A three-helix minibinder against tRNA pseudouridine synthase A

This site on tRNA pseudouridine synthase A from Pseudomonadota mixes basic side chains with exposed aromatic and aliphatic ones, mostly on loops. The chemical problem was to cover the nonpolar patches without leaving nearby charges stripped of water and unpaired. All structures and binding effects described here were computed, and none was tested by experiment.

Target sequence: MHSQDLSNTDSPRGPRPYARNGEITADTPWPEGMHRVALGVEYNGTAFRGFQVQSHDSLTVQGYLHEALSQVAAEPITLVCAGRTDSGVHATGQVVHFDTLASRPPKAWFMGANTKLPDGIAIRWAQAVMPQFHARFSAQSRTYRYLIHNVPTRPALMAKQVTWDKRKLNIDAMRQAASVLVGEHDFSAFRASQCQAKHPVRRIDYLHIGVRGDFIIVEIRANAFLHHMVRNIVGVLLAIAAGEADVGWAEQVLSSRDRTQGGVTAHPYGLYLVDVVYDECFGLPKCRPGPTLLSEPLGAFDHSASMDACIGGQTVR

Starting binder, 66 residues: MIEELIEELLSKFEKVISKGEVTEEEFDEIEDLISQIVNKSNDPELFQILTDMYYIVLKIKEKQQE

Predicted starting complex, target first:
């Protein structure tokens, strides 16, 4: 195992070791001629059984990407993603990387692979990156949007791309309840029942709830998420917004550290991975917050923040 | 605290290497431990070791799926 000293900075919460202040000092051991490519990926999760390949299940986003990219590379490749998404969950800003011996211009990666991908998956950009970049472990934070179509009757046109809620929802109560979740907490009460993470402490950097027409958009940024965490948070918030629990219930659930005290897990249909934040030294393209039809800056949906602060999806921080 | 996470990771990694296979649960646990250690450290040498460990486990997992 090869290593070099990259100890160029300092803070427990600071940038990843590879990239602080743009200096890279580690020697990364891998085969001669190998190089790393990062991709920005968009997908409609409806037709797929999640991002990650599972035993005997090839109907995954990773499976289709692997096949398409291996054909372009003319060699098998191994993908790493920034955030695995569940069955039915969407992304507009997923990031993956792979290593390859193949020498291809960036256009060959995204244009070549896109012709081989199903309609529900598209590569938006491709970039050669330094070997110290890691799609998962270099990521500083992930941002999700949860889209709720709040109308009295079931909508037909976006049935699996938004979550329908027919109830009369009190947005102010929803925002008040959500405010206690911001910051660093033990989120055991919001993880999937079968989740085996022994270290359930996560940090929510912000949680904003905006309204656009008949849509309610919950935007959450955190360093990382537990399995089902966003959907379980939304489940609790919707019950509160519907008047089925008081505003204090979110804090009670959080403090309990017990998933059985929480609410119903919200459907995957409304959930979108919209951004992954990396250090600027990696030079990755900045993405507009998604989904495309609702890609307005964060400030357009959040009356509590300035427009400059809410364009975070366009600016890596 | 970070020492505890590293000890736990090494124990789980050693078990996987010893048996030459990894379950989905073990993979998820290893992945989570690496994430937690990376979040608590800015040591680039440790980062490289952790990502190398991750790659090894990922390759074991991929071979099981072939």
């Amino acid at each position: 195992m090869h290593s070099q000293d990259l100890s160029n900075t300092d803070s427990p919460r600071g940038p990843r070791p590879y990239a602080r202040n743009g200096e890279i000092t580690a020697d990364t051991p891998w085969p001669e001629g190998m190089h790393r490519v990062a991709l920005g990926v968009e997908y409609n999760g409806t037709a797929f059984r999640g991002f990650q390949v599972q035993s005997h299940d090839s109907l995954t986003v990773q499976g289709y990407l692997h096949e398409a990219l291996s054909q372009v590379a003319a060699e098998p490749i191994t993908l790493v993603c920034a955030g695995r998404t569940d069955s039915g969950v969407h992304a507009t800003g997923q990031v993956v990387h792979f290593d390859t011996l193949a020498s291809r211009p960036p256009k060959a990666w995204f244009m070549g692979a896109n012709t081989k991908l199903p309609d529900g998956i598209a590569i938006r950009w491709a970039q050669a990156v330094m070997p110290q970049f890691h799609a998962r472990f270099s990521a500083q934070s992930r941002t999700y949007r949860y889209l709720i179509h709040n109308v009295p009757t079931r909508p037909a046109l976006m049935a699996k791309q938004v979550t329908w809620d027919k109830r009369k929802l009190n947005i102010d109560a929803m925002r008040q309840a959500a405010s206690v979740l911001v910051g660093e907490h033990d989120f055991s009460a919001f993880r999937a029942s079968q989740c085996q993470a022994k270290h359930p402490v996560r940090r929510i950097d912000y949680l904003h709830i905006g309204v656009r027409g008949d849509f309610i958009i919950v935007e959450i940024r955190a360093n990382a998420f537990l399995h089902h965490m966003v959907r379980n948070i939304v489940g609790v918030l919707l019950a509160i917004a519907a008047g089925e629990a008081d505003v204090g219930w979110a804090e009670q659930v959080l403090s309990s550290r017990d998933r059985t005290q929480g609410g119903v897990t919200a459907h995957p249909y409304g959930l979108y991975l919209v951004d992954v934040v990396y250090d600027e030294c990696f030079g990755l393209p900045k993405c507009r917050p998604g989904p495309t039809l609702l890609s307005e800056p964060l400030g357009a949906f959040d009356h509590s923040a300035s427009m400059d602060a809410c364009i975070g999806g366009q600016t890596v921080r | 605290m970070i020492e505890e996470l590293i000890e736990e990771l090494l124990s789980k990694f050693e078990k996987v290497i010893s048996k030459g296979e990894v379950t989905e649960e073990e993979f998820d646990e290893i992945e989570d431990l690496i994430s937690q250690i990376v979040n608590k450290s800015n040591d680039p040498e440790l980062f490289q070791i952790l990502t190398d460990m991750y790659y090894i486990v990922l390759k074991i997992k991929e071979k099981q799926q072939e």

In the starting model, binder helix 1 met target Lys198 and His199. Helix 2 set acidic residues against target Arg84, Arg136 and Arg202, and it shared target Phe137 with helix 3, which continued past target His134 to Thr78 and Val53. Each trial made substitutions in the parent sequence, the best binder up to that point.

Trial 1. Asn42Gly with Pro44Gln left predicted binding essentially unchanged. Binder loop position 42 had no stable contact in either form. In helix 3, Pro44 had rested on target Pro17, whereas Gln44 lay against target Ala19 in a shifted pose. One contact seemingly stood in for another, and the parent sequence was kept.

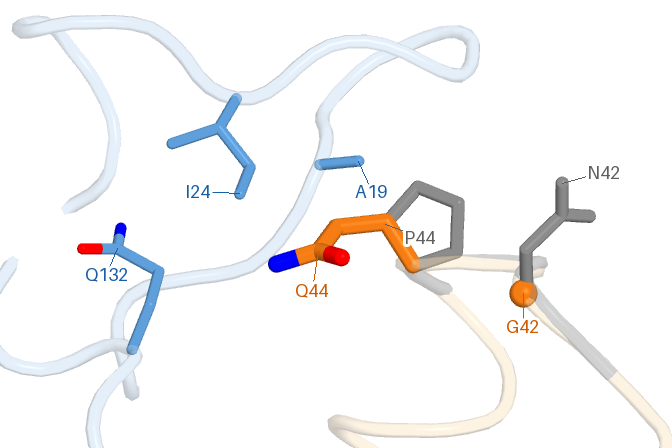
Pro44Gln and Asn42Gly near target Ala19, Ile24 and Gln132, with the old binder overlaid on the new pose (old side chains gray, new ones orange, target residues blue). Here and below, any dashes link polar atoms that lie close in one sampled model; the text follows the consensus of the predictions, so the two can differ.

Trial 2. Glu24Lys, Pro44Ile and Thr51Asp were predicted to impair binding severely and were dropped. No reliable pose emerged. Binder Glu24 had only grazed target residues 52 to 55, Pro44 had touched target Pro17, and Thr51 had packed against target His134. Burying an aspartate at that helix 3 contact could be costly, although the three effects could not be separated.

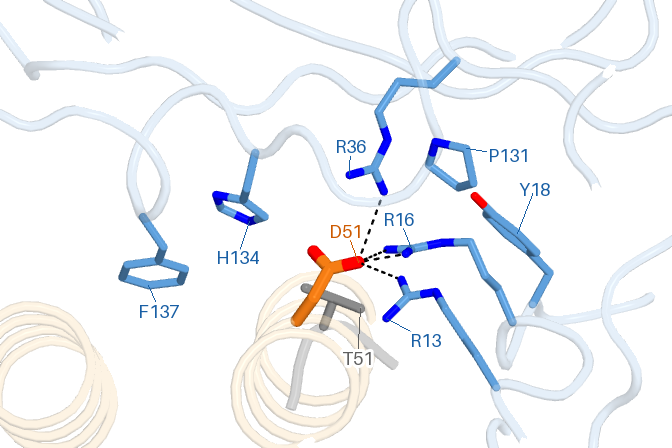
Thr51Asp with target Tyr18, His134 and Phe137.

Trial 3. Val38Ala with Lys61Gly sharply reduced predicted binding and was rejected. Binder Val38 had covered target Phe137, but alanine only brushed target Arg16. Gly61 lost the lysine's hydrogen bond to the target Val53 backbone. The pose moved, bringing binder Phe27 onto target Arg84 while pulling Leu5 and Leu58 off target His199 and Thr78. Trimming both side chains probably loosened the fit.

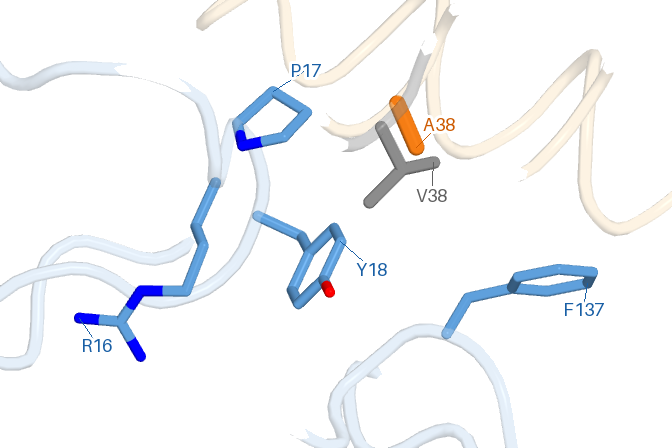
Val38Ala beside target Arg16, Tyr18 and Phe137.

Trial 4. Asn39Gln and Lys63Arg improved predicted binding, and both entered the parent sequence. In helix 2, Asn39 had scarcely reached target Asn223, while the longer glutamine packed against it and formed a hydrogen bond. Arg63 bonded to the target Gly22 backbone, where lysine had no steady partner. These gains apparently outweighed the loss of the salt bridge from binder Glu8 to target Lys198.

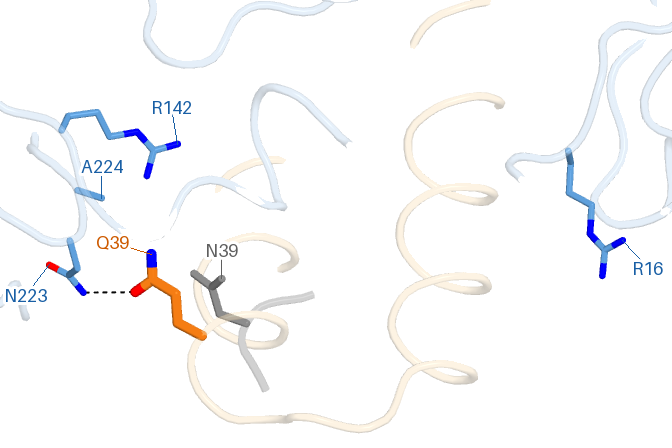
Asn39Gln with target Arg142, Asn223 and Ala224.

Trial 5. For Glu31Ile with Gln48Met, the predicted effect was strongly negative, and neither was kept. The complex could not be modeled with confidence. Binder Glu31 in helix 2 had formed salt bridges with target Arg84 and Arg136, whereas Gln48 had only skimmed the target's Arg13 to Arg16 segment. Removing the arginines' acidic partner was the likelier cause.

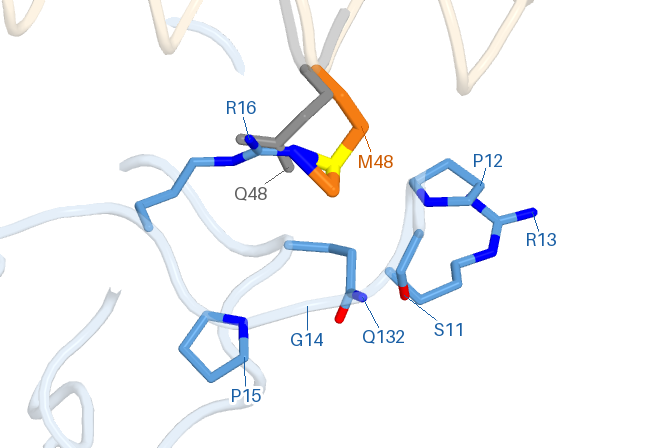
Gln48Met near target Arg13, Gly14 and Arg16.

Trial 6. With Phe47Thr and Glu66Trp, predicted affinity fell steeply, so the parent sequence stood. Binder Phe47 in helix 3 had packed against target His134 and Phe137, and the small threonine held neither. The terminal Trp66 found target Val53 and His66, and the shifted pose added contacts from binder Ser35 to target Phe137 and from Gln39 to the target Asn223 backbone. These evidently could not replace the aromatic packing.

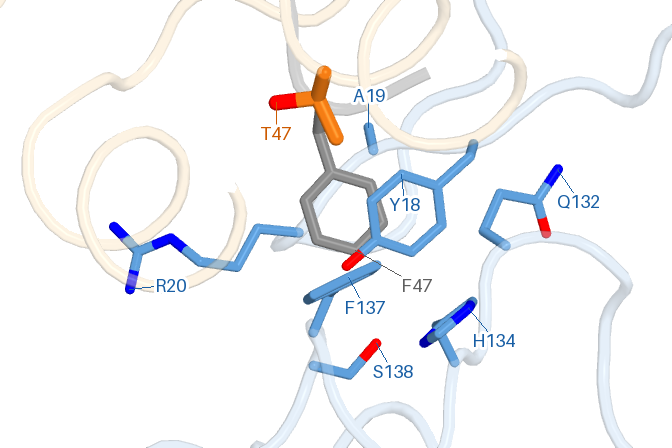
Phe47Thr with target Tyr18, His134 and Phe137.

Trial 7. Ser35Leu and Lys61Arg were predicted to be helpful and were carried forward. Binder Ser35 had made slight contact with target Phe137, and leucine supplied a nonpolar surface that packed on the ring. Lys61 was only loosely engaged in this parent sequence, but arginine lay along target Gln52 and hydrogen-bonded to the Val53 backbone. Either or both could explain the gain.

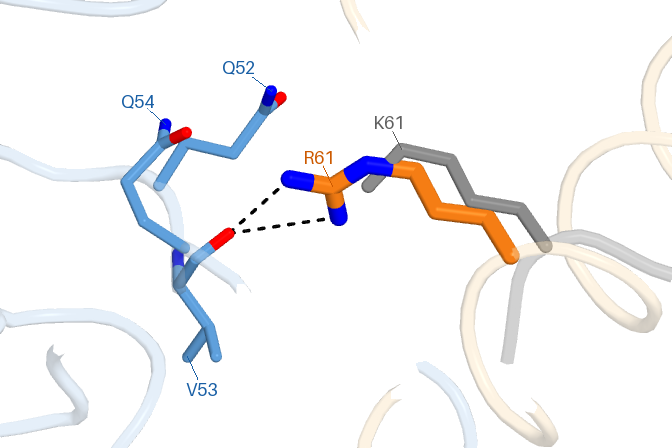
Lys61Arg beside target Gln52, Val53 and Gln54.

Trial 8. Ser41Asn, Pro44Gln and Gln48Ala were predicted to be harmless but brought no gain, and were not adopted. Binder loop position 41 lost a faint contact with target Arg20, position 44 left target Ala19, and position 48 traded packing on target Pro17 for a glancing touch on Arg13. These contacts appeared to contribute little.

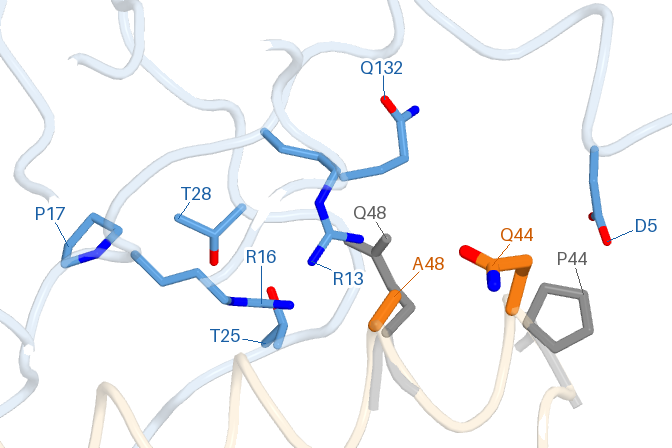
Gln48Ala and Pro44Gln near target Arg13, Arg16 and Pro17.

Trial 9. Glu31Lys with Tyr54Phe greatly reduced predicted binding and was discarded. No dependable pose was found. Lysine put a positive charge where binder Glu31 had paired with target Arg84 and Arg136, making repulsion a plausible cause. Phe54 retained the ring that had packed against target Val80, His134 and Phe137, though a cost from losing the hydroxyl could not be excluded.

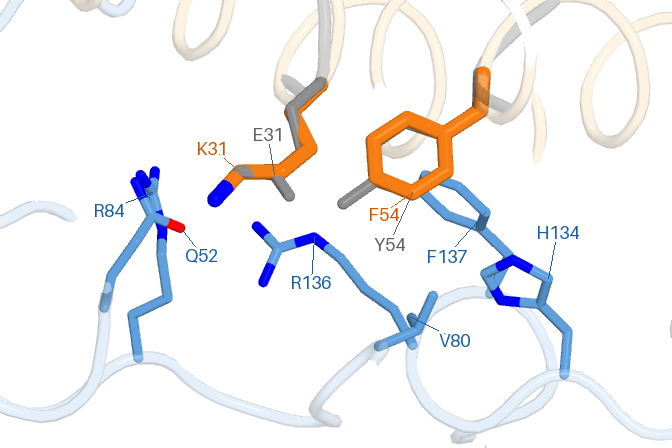
Tyr54Phe and Glu31Lys overlaid on the earlier design's pose, with target Val80, Arg84, Arg136 and Phe137.

Trial 10. Glu25His, Asp32Leu and Gln48Ile were predicted to be very harmful and were set aside. Binder His25 preserved the contact with target Gln196. Leu32 gave up the aspartate's salt bridge with target Arg202 and hardly touched it, while Ile48 left target Pro17 and grazed Arg16 and Tyr18. The lost charge pair in helix 2 was the leading suspect.

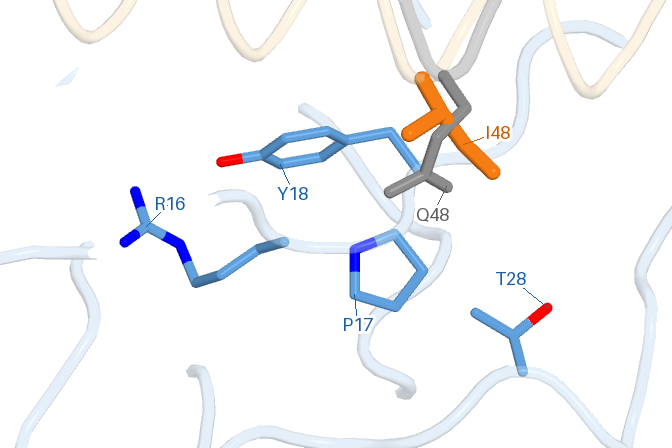
Gln48Ile with target Arg16, Pro17 and Tyr18.

Trial 11. Asp32Glu with Gln48Tyr lowered predicted affinity, and the parent sequence was retained. Binder Glu32 still formed the salt bridge with target Arg202. Tyr48 left target Pro17 to pack against Arg13 and Gln132, hydrogen-bonding to the latter. The contacts did not explain the decline, though the pose shifted and either larger side chain might have disturbed the fit.

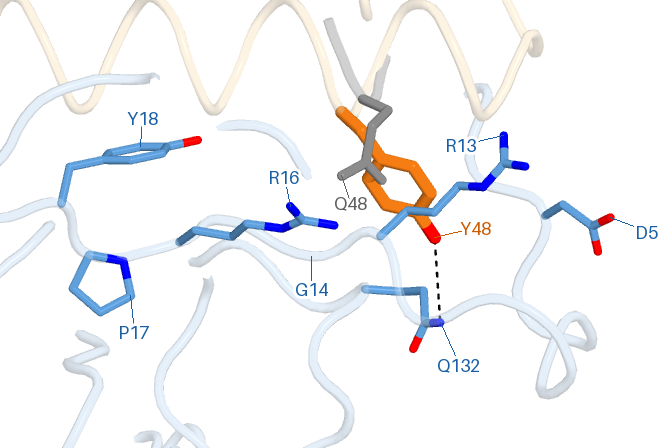
Gln48Tyr with target Arg13, Pro17 and Gln132.

Trial 12. Pro44Gln and Gln48Ala left predicted binding about the same and were not kept. Binder position 44 again lost target Ala19, and Ala48 settled on target Arg13 instead of Pro17. Comparison with trial 8 suggested that Ser41Asn had also been neutral.

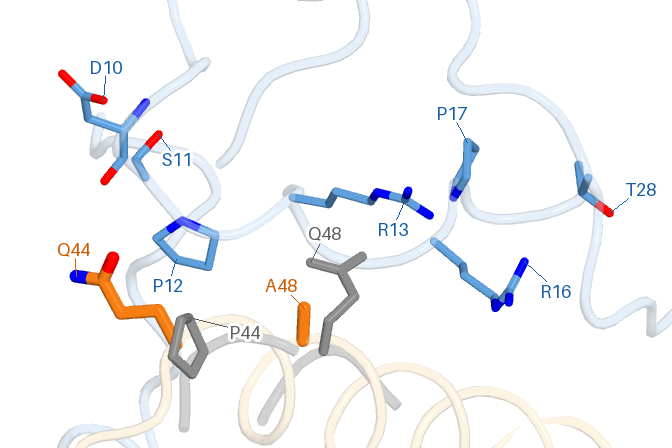
Gln48Ala and Pro44Gln with target Pro12, Arg13 and Pro17.

Trial 13. Predicted affinity rose with Glu31Asp, Asp52Gly and Gln65Leu, and all three joined the parent sequence. In a shifted pose, the shorter binder Asp31 kept its packing and salt bridge with target Arg136 but no longer paired with Arg84. Gly52 shed weak contacts with target residues 15 to 17. Near the end of helix 3, Leu65 exchanged a hydrogen bond to the target Val53 backbone for packing across Val53, Gln54 and Ser55. That broader coverage may have helped, but no substitution was tested alone.

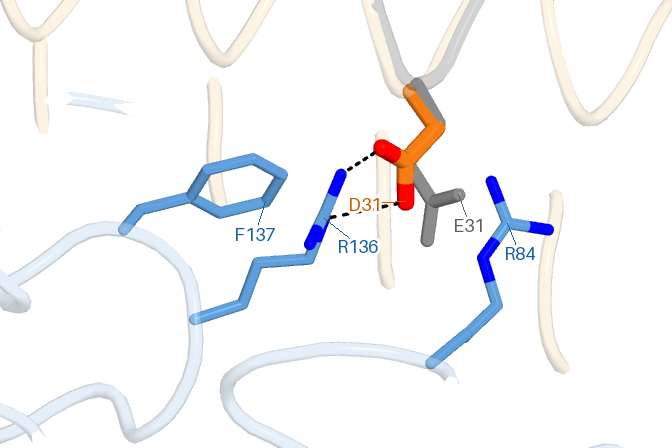
Glu31Asp with target Arg84, Arg136 and Phe137.

Trial 14. The predicted effect of Glu25Asp with Tyr54His was neutral, and the parent sequence stayed. Binder Asp25 no longer reached target Gln196. His54 lost the tyrosine's contacts with target Val80 and His134 but remained on Phe137, suggesting that a smaller ring could suffice.

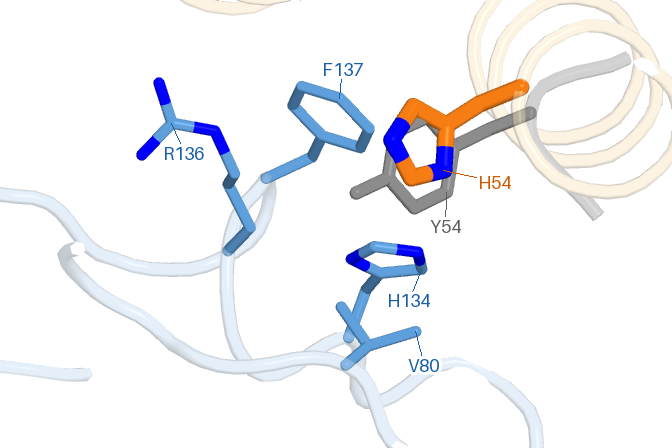
Tyr54His with target Val80, His134 and Phe137.

Trial 15. Asp31Phe and Glu45Asp were predicted to impair binding heavily and were rejected. Binder Phe31 lost the salt bridge with target Arg136 and, in a shifted pose, made only marginal contact with Arg136 and Phe137. Position 45 had no steady contact before or after, pointing to position 31 as the probable cause.

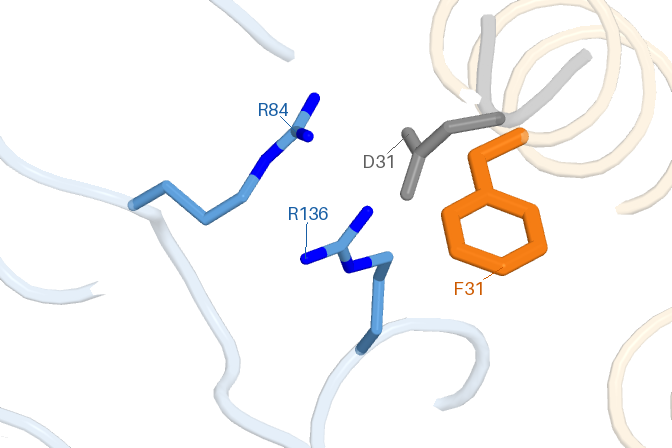
Asp31Phe beside target Arg84 and Arg136.

Trial 16. Glu29Arg with Asp31Asn caused a large fall in predicted affinity and was not adopted. The model gave no trustworthy pose. Binder Glu29 had only brushed target Gln196, while Asp31 had paired with target Arg136. Asparagine has aspartate's size without its charge, which implicated the missing salt bridge, although adding an arginine near this basic surface may also have hurt.

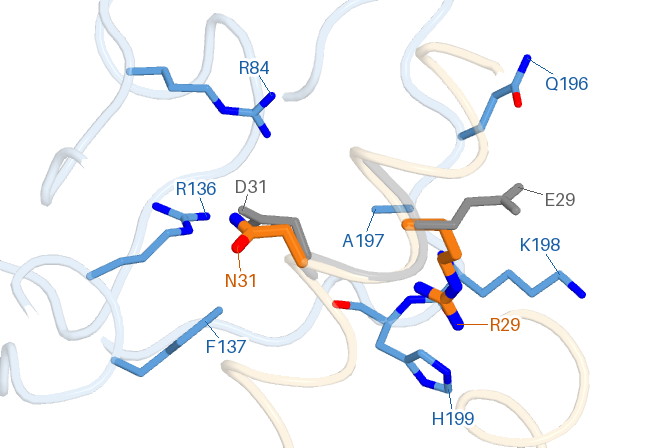
Asp31Asn and Glu29Arg overlaid on the earlier design's pose, with target Arg84, Arg136 and Gln196.

The best design came from trial 13, with a confidently modeled interface and far better predicted binding than the start. It carried Glu31Asp, Ser35Leu, Asn39Gln, Asp52Gly, Lys61Arg, Lys63Arg and Gln65Leu.

Final binder: MIEELIEELLSKFEKVISKGEVTEEEFDEIDDLILQIVQKSNDPELFQILTGMYYIVLKIRERQLE

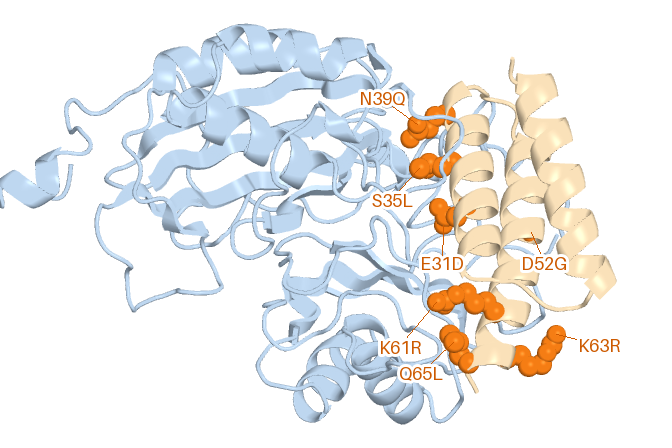
The final complex, with the target pale blue, the binder pale orange and side chains that differ from the start as orange spheres.

The predictions favored acidic residues on binder helix 2: Asp or Glu at 31 for target Arg136, Asp32 for target Arg202, and the never-varied Asp28 for target Arg84. Every variant without an acid at 31 or 32 fared far worse, though each carried other substitutions. Around target Phe137 and His134, they favored nonpolar coverage from binder Ile34, Leu35, Val38 and Phe47, supported by Thr51 and a ring at 54.

At the edges, the preferred designs had binder Gln39 bonding to target Asn223, and Arg61 and Leu65 against the target Val53 loop. The final model also placed binder Leu5 and Glu8 at target Lys198 and His199, and Leu58, Lys59 and Glu62 at target Thr78, none of them varied. Binder positions 41, 42 and 44 tolerated the small or polar replacements tried, and 48 accepted alanine. The models argued against neutralizing or reversing the charges at 31 and 32 and, more tentatively, against shrinking 38, 47 or 61, placing an acid at 51, or adding bulk at 48.